The binder covers a mostly helical surface on the chromosomal replication initiator DnaA C-terminal domain-containing protein from Sphingobium. This patch is rich in arginines, with a few acidic and nonpolar side chains among them. The binder is an antibody Fv, made of a heavy and a light variable domain.

Target sequence: MVERKQYCRQCEARVTLTEASRCASRFCKVKQDWPVTSARYTSPELLAVVANAELVICRLIFRAADGSSDKVAAIRGSSTARGLCDIRMAIIHEAKRLEYSYHKIARAMNRAHPTVMHGHRISRRLYVDDADFRARCDALSVEAA

Starting design: VH: EVQLVESGGGLIQPGGSLRLSCAASGFTFSRYAMSWVRQAPGKGLEWVSVIKFTGSTYYADSVKGRFTISRDNSKNTLYLQMNSLRAEDTAVYYCARLRYEFGMDVWGQGTTVTVSS VL: DIQLTQSPSFLSASVGDRVTITCRASQGIGFDLAWYQQKPGKAPKLLIYAASKLASGVPSRFSGSGSGTEFTLTISSLQPEDFATYYCLHDGDKSTFGLGTKVEIK

Backbone model:
Amino acid sequence: MVERKQYCRQCEARVTLTEASRCASRFCKVKQDWPVTSARYTSPELLAVVANAELVICRLIFRAADGSSDKVAAIRGSSTARGLCDIRMAIIHEAKRLEYSYHKIARAMNRAHPTVMHGHRISRRLYVDDADFRARCDALSVEAA
Amino acid sequence: EVQLVESGGGLIQPGGSLRLSCAASGFTFSRYAMSWVRQAPGKGLEWVSVIKFTGSTYYADSVKGRFTISRDNSKNTLYLQMNSLRAEDTAVYYCARLRYEFGMDVWGQGTTVTVSS
Amino acid sequence: DIQLTQSPSFLSASVGDRVTITCRASQGIGFDLAWYQQKPGKAPKLLIYAASKLASGVPSRFSGSGSGTEFTLTISSLQPEDFATYYCLHDGDKSTFGLGTKVEIK
Repeated sequence: MVERKQYCRQCEARVTLTEASRCASRFCKVKQDWPVTSARYTSPELLAVVANAELVICRLIFRAADGSSDKVAAIRGSSTARGLCDIRMAIIHEAKRLEYSYHKIARAMNRAHPTVMHGHRISRRLYVDDADFRARCDALSVEAA
Repeated sequence: EVQLVESGGGLIQPGGSLRLSCAASGFTFSRYAMSWVRQAPGKGLEWVSVIKFTGSTYYADSVKGRFTISRDNSKNTLYLQMNSLRAEDTAVYYCARLRYEFGMDVWGQGTTVTVSS
Repeated sequence: DIQLTQSPSFLSASVGDRVTITCRASQGIGFDLAWYQQKPGKAPKLLIYAASKLASGVPSRFSGSGSGTEFTLTISSLQPEDFATYYCLHDGDKSTFGLGTKVEIK
């Protein structure tokens, strides 16, 4: 996927959003002006920078999406398709198992805090009751560092 | 086969220290929370401490500040450092694997700690 | 912190009897409740997790039910090998055991 370029005064160059994500300056205008809700993210590192989100949670999202930026956007989007809802619940479940707050999960997933809390409650029941959902969660598991 | 083997128990005077070890085999140790549970002679089970795979630790109020749980994932070993021991710490100490949402599904056979003058 | 109250503390029953043990939580814990069996001189054994799920290798005469604050363990037809002490456990950040129920066979 080809990323567009914009001029960044802090980088003193025309850069893509991926290139700007490596800029040390928090005042980088390319990072600040990039449209978060419509952006196609090519990596969990880029998503973490643009959304100001935990990298580990962003890695869960990308793993659930099989690395597809289109599917990452769908997961973070508004579709109520059952398959996407199940994927979202699995991500929420695993992020809570890693002890992330609901606030941090909501930010990474572009979701309201109460929606994440509700999804977590449902996912806990599904994890013990539904072998397919459990297998999805287990495939997302991140080993402790 | 999944196994947990405790060691390091013994007789110690009040105020003394002991370090318990729990050797794990047959599973990916780093992916599980691990817990210590004790049982005084003729008494029930008492949870002591847990270390999550994330490194987070929690303690029973009766041992907080005196006991320290730790793990070495490279050695597949769980530890319990017990300081300022009291007679009421006399018990069989079990280590257990804590499986998220599934409970303590694997237990060791225990090691005995006796705190007596 | 969560407190678990088991009843009865002691139970005497005959082989073939239906046995019911109750665990009450001091506040709602959803389905975060497990049941363990312990025989003298042995480590505890997991019977039931998530209130009602039978652990691997556990006979089907064991069952669990309940949610929220009230939970039961049932042995549908008591066998000689079921003579043991039974514990409930809540598995939160801090874990809590009930005080136990000793089951003796008449």

All structures and outcomes here are computed predictions, and none has been confirmed by experiment. Binder residues are labelled heavy or light, and numbering runs sequentially along each chain instead of following an antibody scheme. Each variant is made from the best design so far and compared with it.

## Variant 1: light K53W

Is light K53W expected to increase affinity for the target? No, a large decrease is expected. Light K53, in CDR-L2, forms a salt bridge with target D129. Tryptophan is bulky and uncharged, so it cannot keep that pairing. This is a plausible cause, though the variant cannot be placed reliably on the target and its new contacts are unknown. The starting design stays.

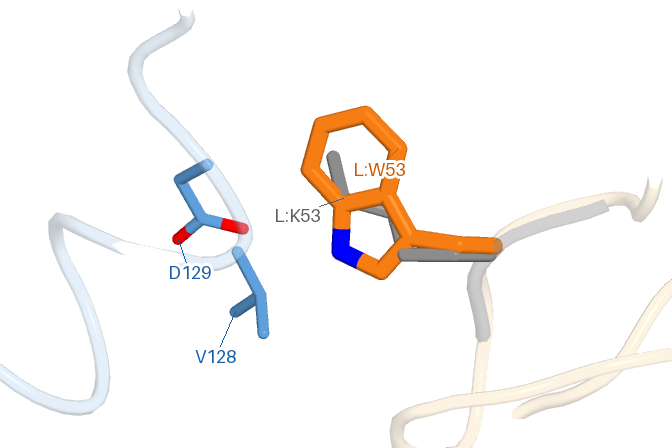
Light K53W overlaid on the earlier design's pose, with the old side chain gray, the new one orange, and target V128 and D129 blue. Each close-up shows one of several predicted models, with close polar atoms joined by dashes; a bond that most other predictions lack is treated as absent in the text.

## Variant 2: heavy R31K

Does heavy R31K compromise predicted binding? No, it is an improvement. Heavy R31, in CDR-H1, rests against target E143 and forms a salt bridge with it. Lysine keeps the positive charge but only grazes that glutamate, so the contacts do not explain the gain. The swap is carried forward.

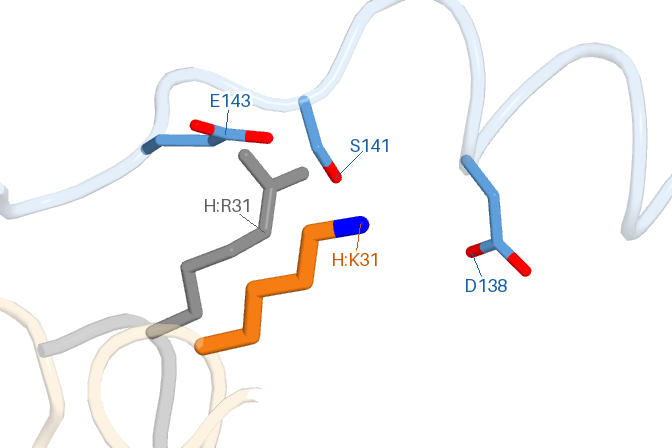
Heavy R31K, shown with target D138, S141 and E143.

## Variant 3: heavy E101Y

Does heavy E101Y raise, lower or preserve modelled binding? It lowers it. Heavy E101, in CDR-H3, forms a salt bridge with target R124, hydrogen-bonds to target H93 and lies against target Y127. Tyrosine hydrogen-bonds to both the histidine and the arginine and also reaches target V128, as light K53 now does. The added contact apparently cannot make up for the missing charge. Glutamate stays.

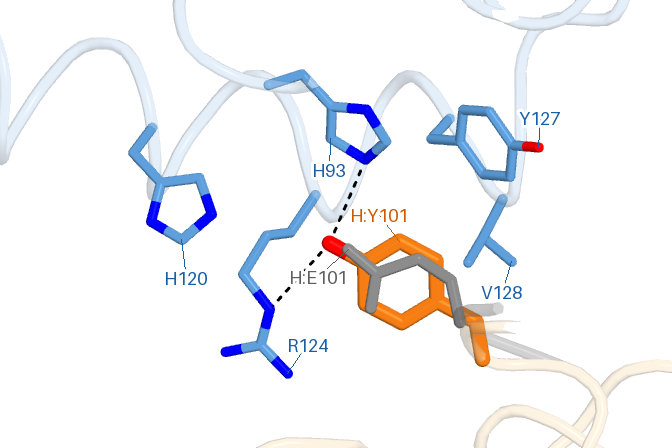
Heavy E101Y among target H93, R124, Y127 and V128.

## Variant 4: light G30D

What is the binding verdict on light G30D? It is favorable, with stronger binding predicted. Light G30, in CDR-L1, has no consistent contact with the target, while aspartate just reaches target R121. The contact is faint, but a negative charge beside an arginine-rich helix may help through longer-range attraction. The swap joins heavy R31K in the best design so far.

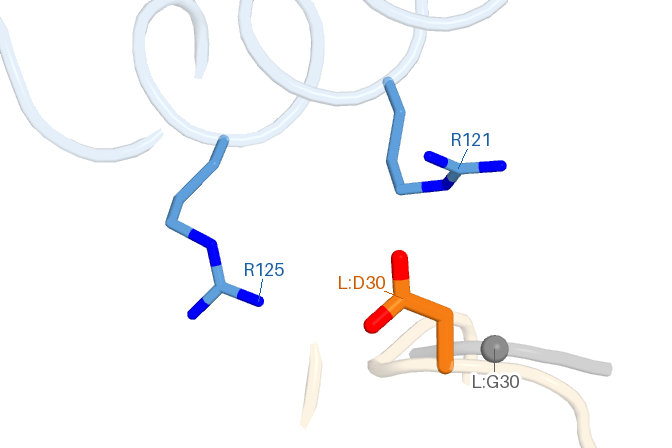
Light G30D, shown with target R121 and R125.

## Variant 5: heavy K52Y

Is heavy K52Y expected to increase affinity? No, a large drop is expected. In the best design so far, heavy K52 of CDR-H2 forms a salt bridge with E99, on a target loop. The tyrosine variant yields no dependable binding arrangement. Loss of the charge pair is a likely reason, and the ring may also be hard to accommodate. Lysine is retained.

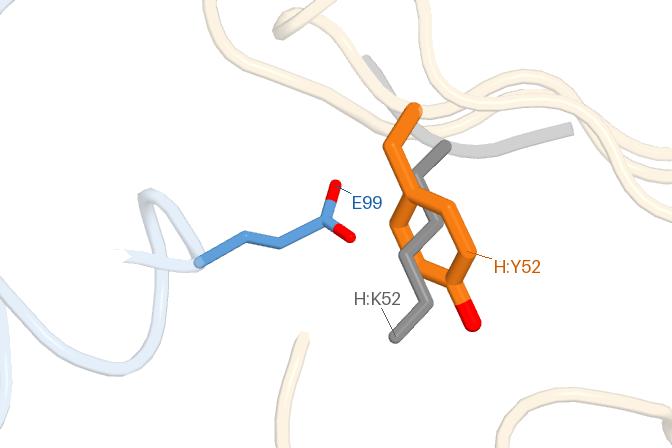
Heavy K52Y, shown with target E99.

## Variant 6: light A50Q/K53R

Does light A50Q/K53R compromise binding relative to the best design so far? No, it is a predicted improvement. Both swaps lie in CDR-L2. Light A50 simply touches target V128. Glutamine keeps that contact and adds hydrogen bonds to target R125 and the backbone of target R124. Light R53 preserves the lysine's salt bridge with target D129 and also leans against target R125, despite their like charges.

Elsewhere, light D30 gains a salt bridge with target R121, heavy E101 settles against target H93, and heavy F102 meets target V128. The fit seems to tighten across both chains, but neither swap can be credited alone. Both are carried forward.

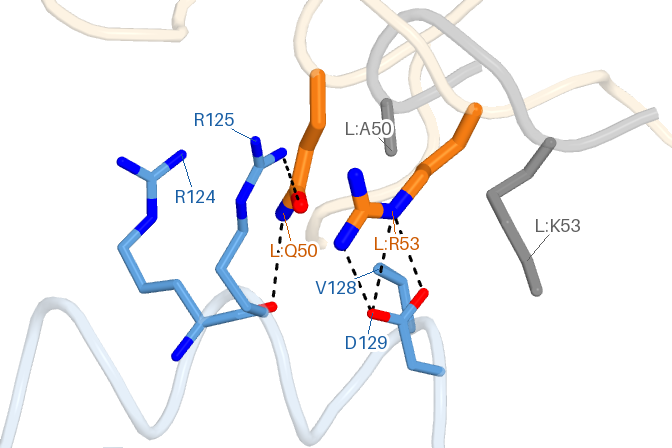
Light A50Q/K53R beside target R124, R125, V128 and D129.

## Variant 7: heavy E101V/light R53D

Does heavy E101V/light R53D raise, lower or preserve binding? It lowers predicted binding sharply. Valine cannot reproduce the salt bridge from heavy E101 to target R124, or its hydrogen bond to target H93. Aspartate at light 53 would face target D129 with a like charge. Either swap could be harmful, and the modelled complex is too uncertain to show new contacts. Neither is kept.

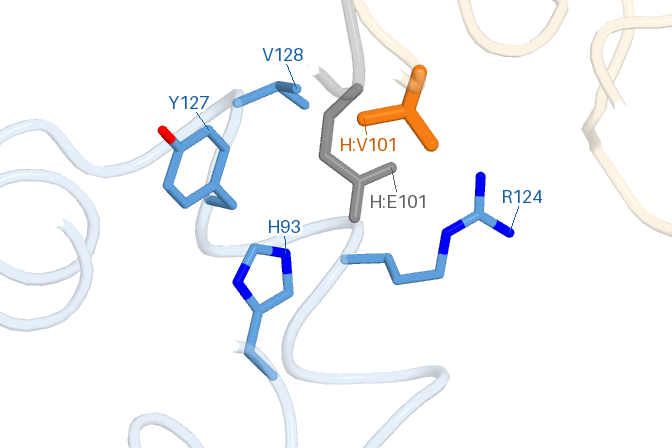
Heavy E101V overlaid on the earlier design's pose, with target H93, R124, Y127 and V128.

## Variant 8: light R53T

What is the verdict on light R53T? It is unfavorable, with much weaker binding predicted. Arginine pairs with target D129 and lies along target R125, whereas threonine only brushes these residues and target V128. Removing the like charge near target R125 evidently does not compensate, which suggests that reach and the salt bridge matter more. Arginine stays.

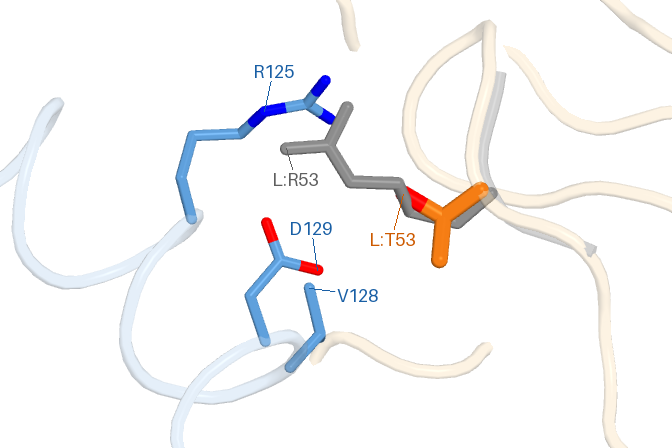
Light R53T, shown with target R125, V128 and D129.

## Variant 9: heavy Y58N/light R53K

Is heavy Y58N/light R53K expected to increase affinity? No, a steep decrease is expected. Heavy Y58, in CDR-H2, hydrogen-bonds to target E99, and the shorter asparagine makes no lasting contact. Lysine at light 53 holds the salt bridge with target D129 but gives up the contact with target R125. Each swap removes something, so the loss cannot be assigned to either one. Both are dropped.

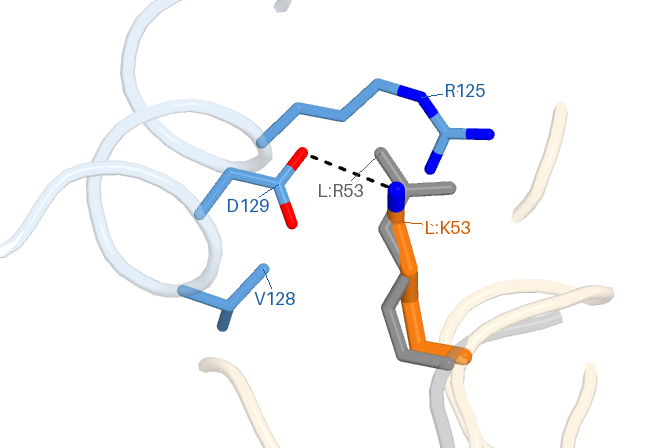
Light R53K, shown with target R125, V128 and D129.

## Variant 10: light F31Q

Does light F31Q compromise modelled binding? Yes, it does. The ring of light F31, in CDR-L1, nestles against target R121, R124 and R125, and aromatic faces generally pair well with arginine. Glutamine offers only a hydrogen bond to target R125, while light Q50 loses a hydrogen bond to that same residue. The broad ring seems the better partner, and it stays.

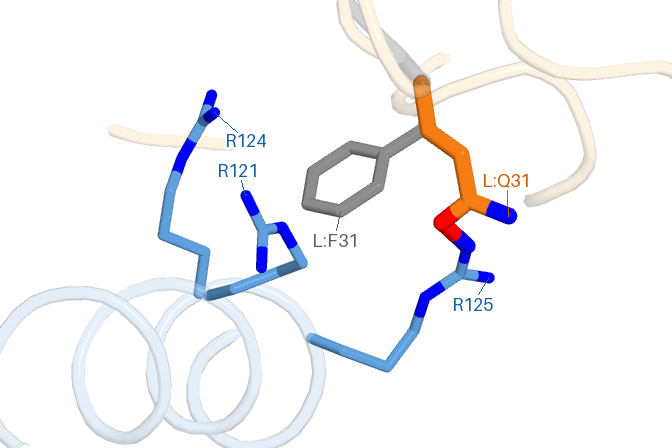
Light F31Q beside target R121, R124 and R125.

## Variant 11: light Y49L

Does light Y49L raise, lower or preserve binding? It roughly preserves it in the prediction. Light Y49 is a framework residue that sits against target V128, and leucine does the same. Light R53 also gains contact with that valine. Nonpolar contact seems sufficient here, with or without a ring. With no clear gain, the swap is not adopted.

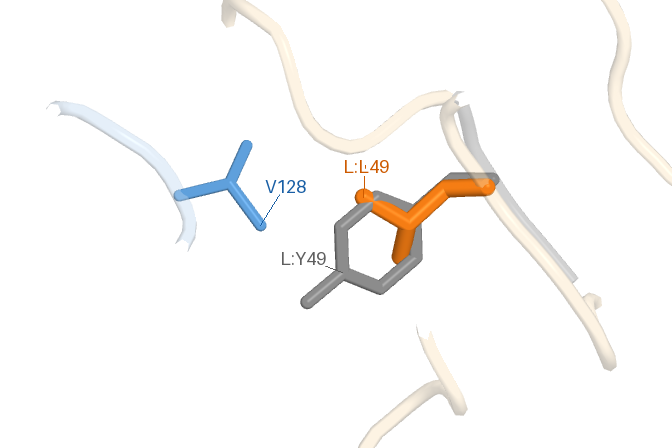
Light Y49L next to target V128.

## Variant 12: light S52N

What is the binding verdict on light S52N? It is neutral, with no real change predicted. Serine and asparagine at this CDR-L2 position both only skim target R125. Exchanging small polar side chains at the edge of the interface probably alters little. Serine remains.

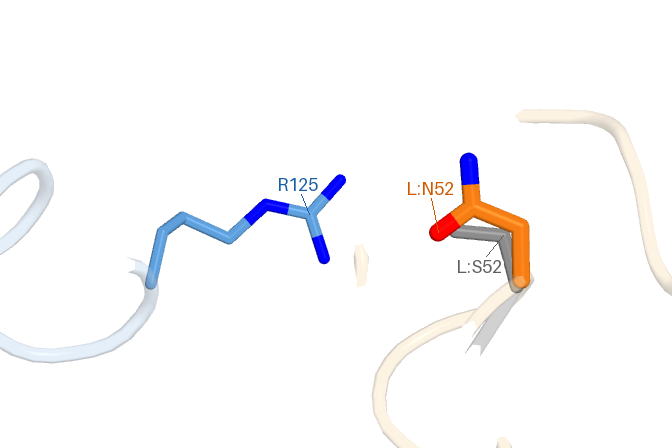
Light S52N near target R125.

## Variant 13: heavy E101Y

Is heavy E101Y expected to increase affinity now that light G30D/A50Q/K53R is in place? No, a large decrease is expected. Tyrosine contacts target H93, R124, Y127 and V128 and hydrogen-bonds to target H120. However, the glutamate's salt bridge with target R124 and hydrogen bond to target H93 are gone.

Light D30 now pairs with target R124 and heavy Y100 reaches target Y127, while heavy K52 loses its salt bridge with target E99. That wider disturbance may be why the penalty exceeds the one in variant 3. Glutamate again stays.

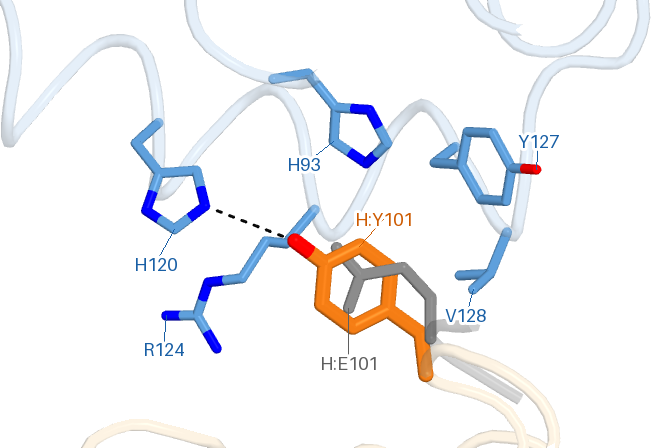
Heavy E101Y among target H93, H120, R124, Y127 and V128.

## Variant 14: light R53S

Does light R53S compromise binding? Yes, weaker binding is predicted. Serine scarcely reaches target D129, so the arginine's salt bridge goes, along with its contact with target R125. Heavy E101 also sits less closely against target H93. This fits a preference for a long, positive side chain, though the contacts do not explain why serine costs less than threonine. The swap is dropped.

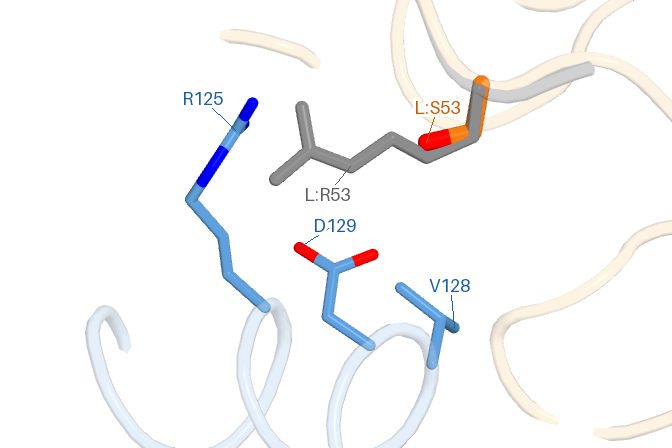
Light R53S, shown with target R125, V128 and D129.

## Variant 15: heavy E101D/light D30S

Does heavy E101D/light D30S raise, lower or preserve computed binding? It lowers it. Aspartate at heavy 101 keeps the salt bridge with target R124 and the hydrogen bond to target H93, but the shorter side chain no longer presses against the histidine. Serine at light 30 trades a salt bridge with target R121 for a glancing contact. Either loss or both could be responsible, and neither swap is kept.

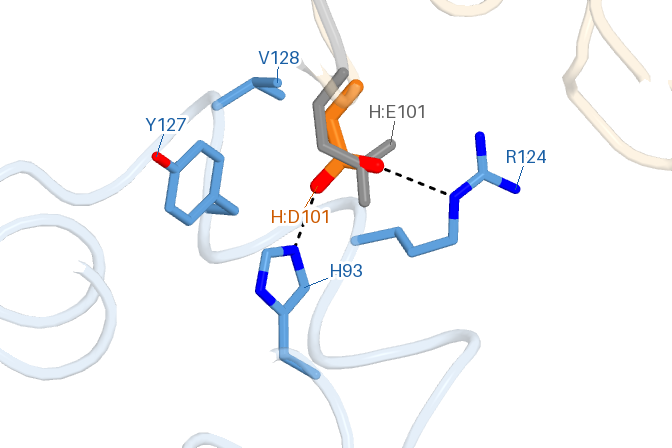
Heavy E101D, shown with target H93, R124, Y127 and V128.

## Variant 16: heavy F53S/E101L

What is the verdict on heavy F53S/E101L? It is unfavorable, with far weaker binding predicted. Heavy F53, in CDR-H2, covers target R97 and L98, while serine leaves them and only grazes target A144. Leucine at heavy 101 still touches target R124 and Y127 but makes none of the glutamate's polar bonds.

Heavy Y100 picks up a hydrogen bond to target H93 and contact with target Y127, and heavy K52 loses its pairing with target E99. Lost packing and lost charge may both contribute, but their shares cannot be separated. Both swaps are dropped.

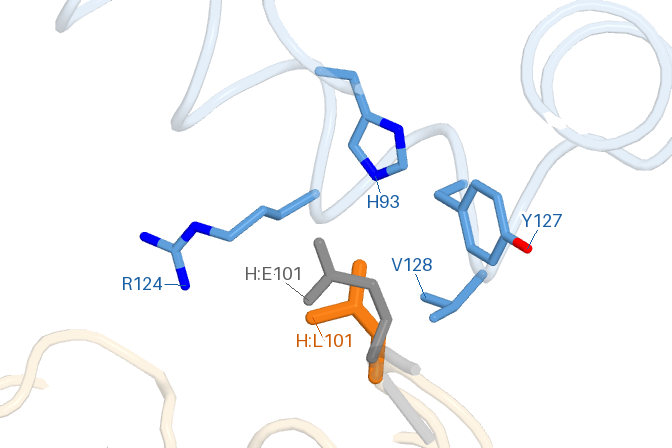
Heavy E101L, shown with target H93, R124, Y127 and V128.

## The overall best design

Variant 6 is the overall best. It carries heavy R31K and light G30D/A50Q/K53R, has a confidently modelled interface, and is predicted to bind far better than the starting design.

Final design: VH: EVQLVESGGGLIQPGGSLRLSCAASGFTFSKYAMSWVRQAPGKGLEWVSVIKFTGSTYYADSVKGRFTISRDNSKNTLYLQMNSLRAEDTAVYYCARLRYEFGMDVWGQGTTVTVSS VL: DIQLTQSPSFLSASVGDRVTITCRASQGIDFDLAWYQQKPGKAPKLLIYQASRLASGVPSRFSGSGSGTEFTLTISSLQPEDFATYYCLHDGDKSTFGLGTKVEIK

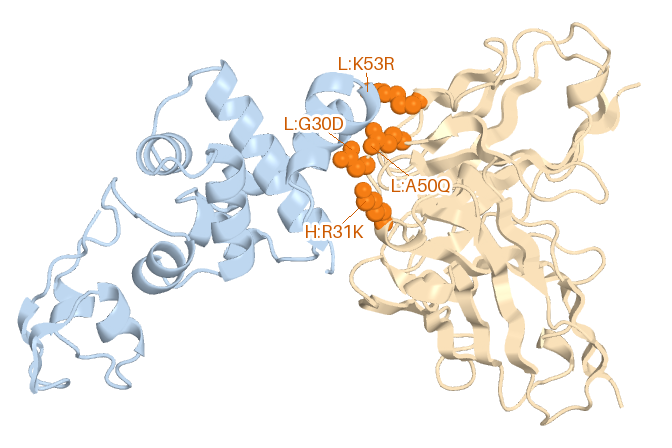
The whole final complex, with the target pale blue, the binder pale orange, and side chains that differ from the start as orange spheres.

## What this target wants

The predictions favor matching the target's charges locally. Its arginines are met by acidic side chains, with heavy E101 and light D32 at target R124 and light D30 at target R121. Its acidic residues are met by long, positive ones, with heavy K52 at target E99 and light R53 at target D129. Light Q50, introduced together with light R53, adds hydrogen bonds along the helix, and the hydroxyl-bearing heavy T54, S56 and Y58 surround target E99.

Aromatic rings supply much of the packing. Phenylalanine is favored over glutamine at light 31, against the arginine cluster. Heavy F53, Y100 and F102 also lie against the target, though none is swapped alone. There is some latitude at light 49, which accepts leucine, and at light 52, which accepts asparagine. Lysine is favored over arginine at heavy 31 for reasons the contacts leave open.

The predictions argue against putting tyrosine in place of the charge at heavy 52 or heavy 101, and against neutral side chains, small or bulky, at light 53. At heavy 101, even added packing and hydrogen bonds do not make up for the lost salt bridge.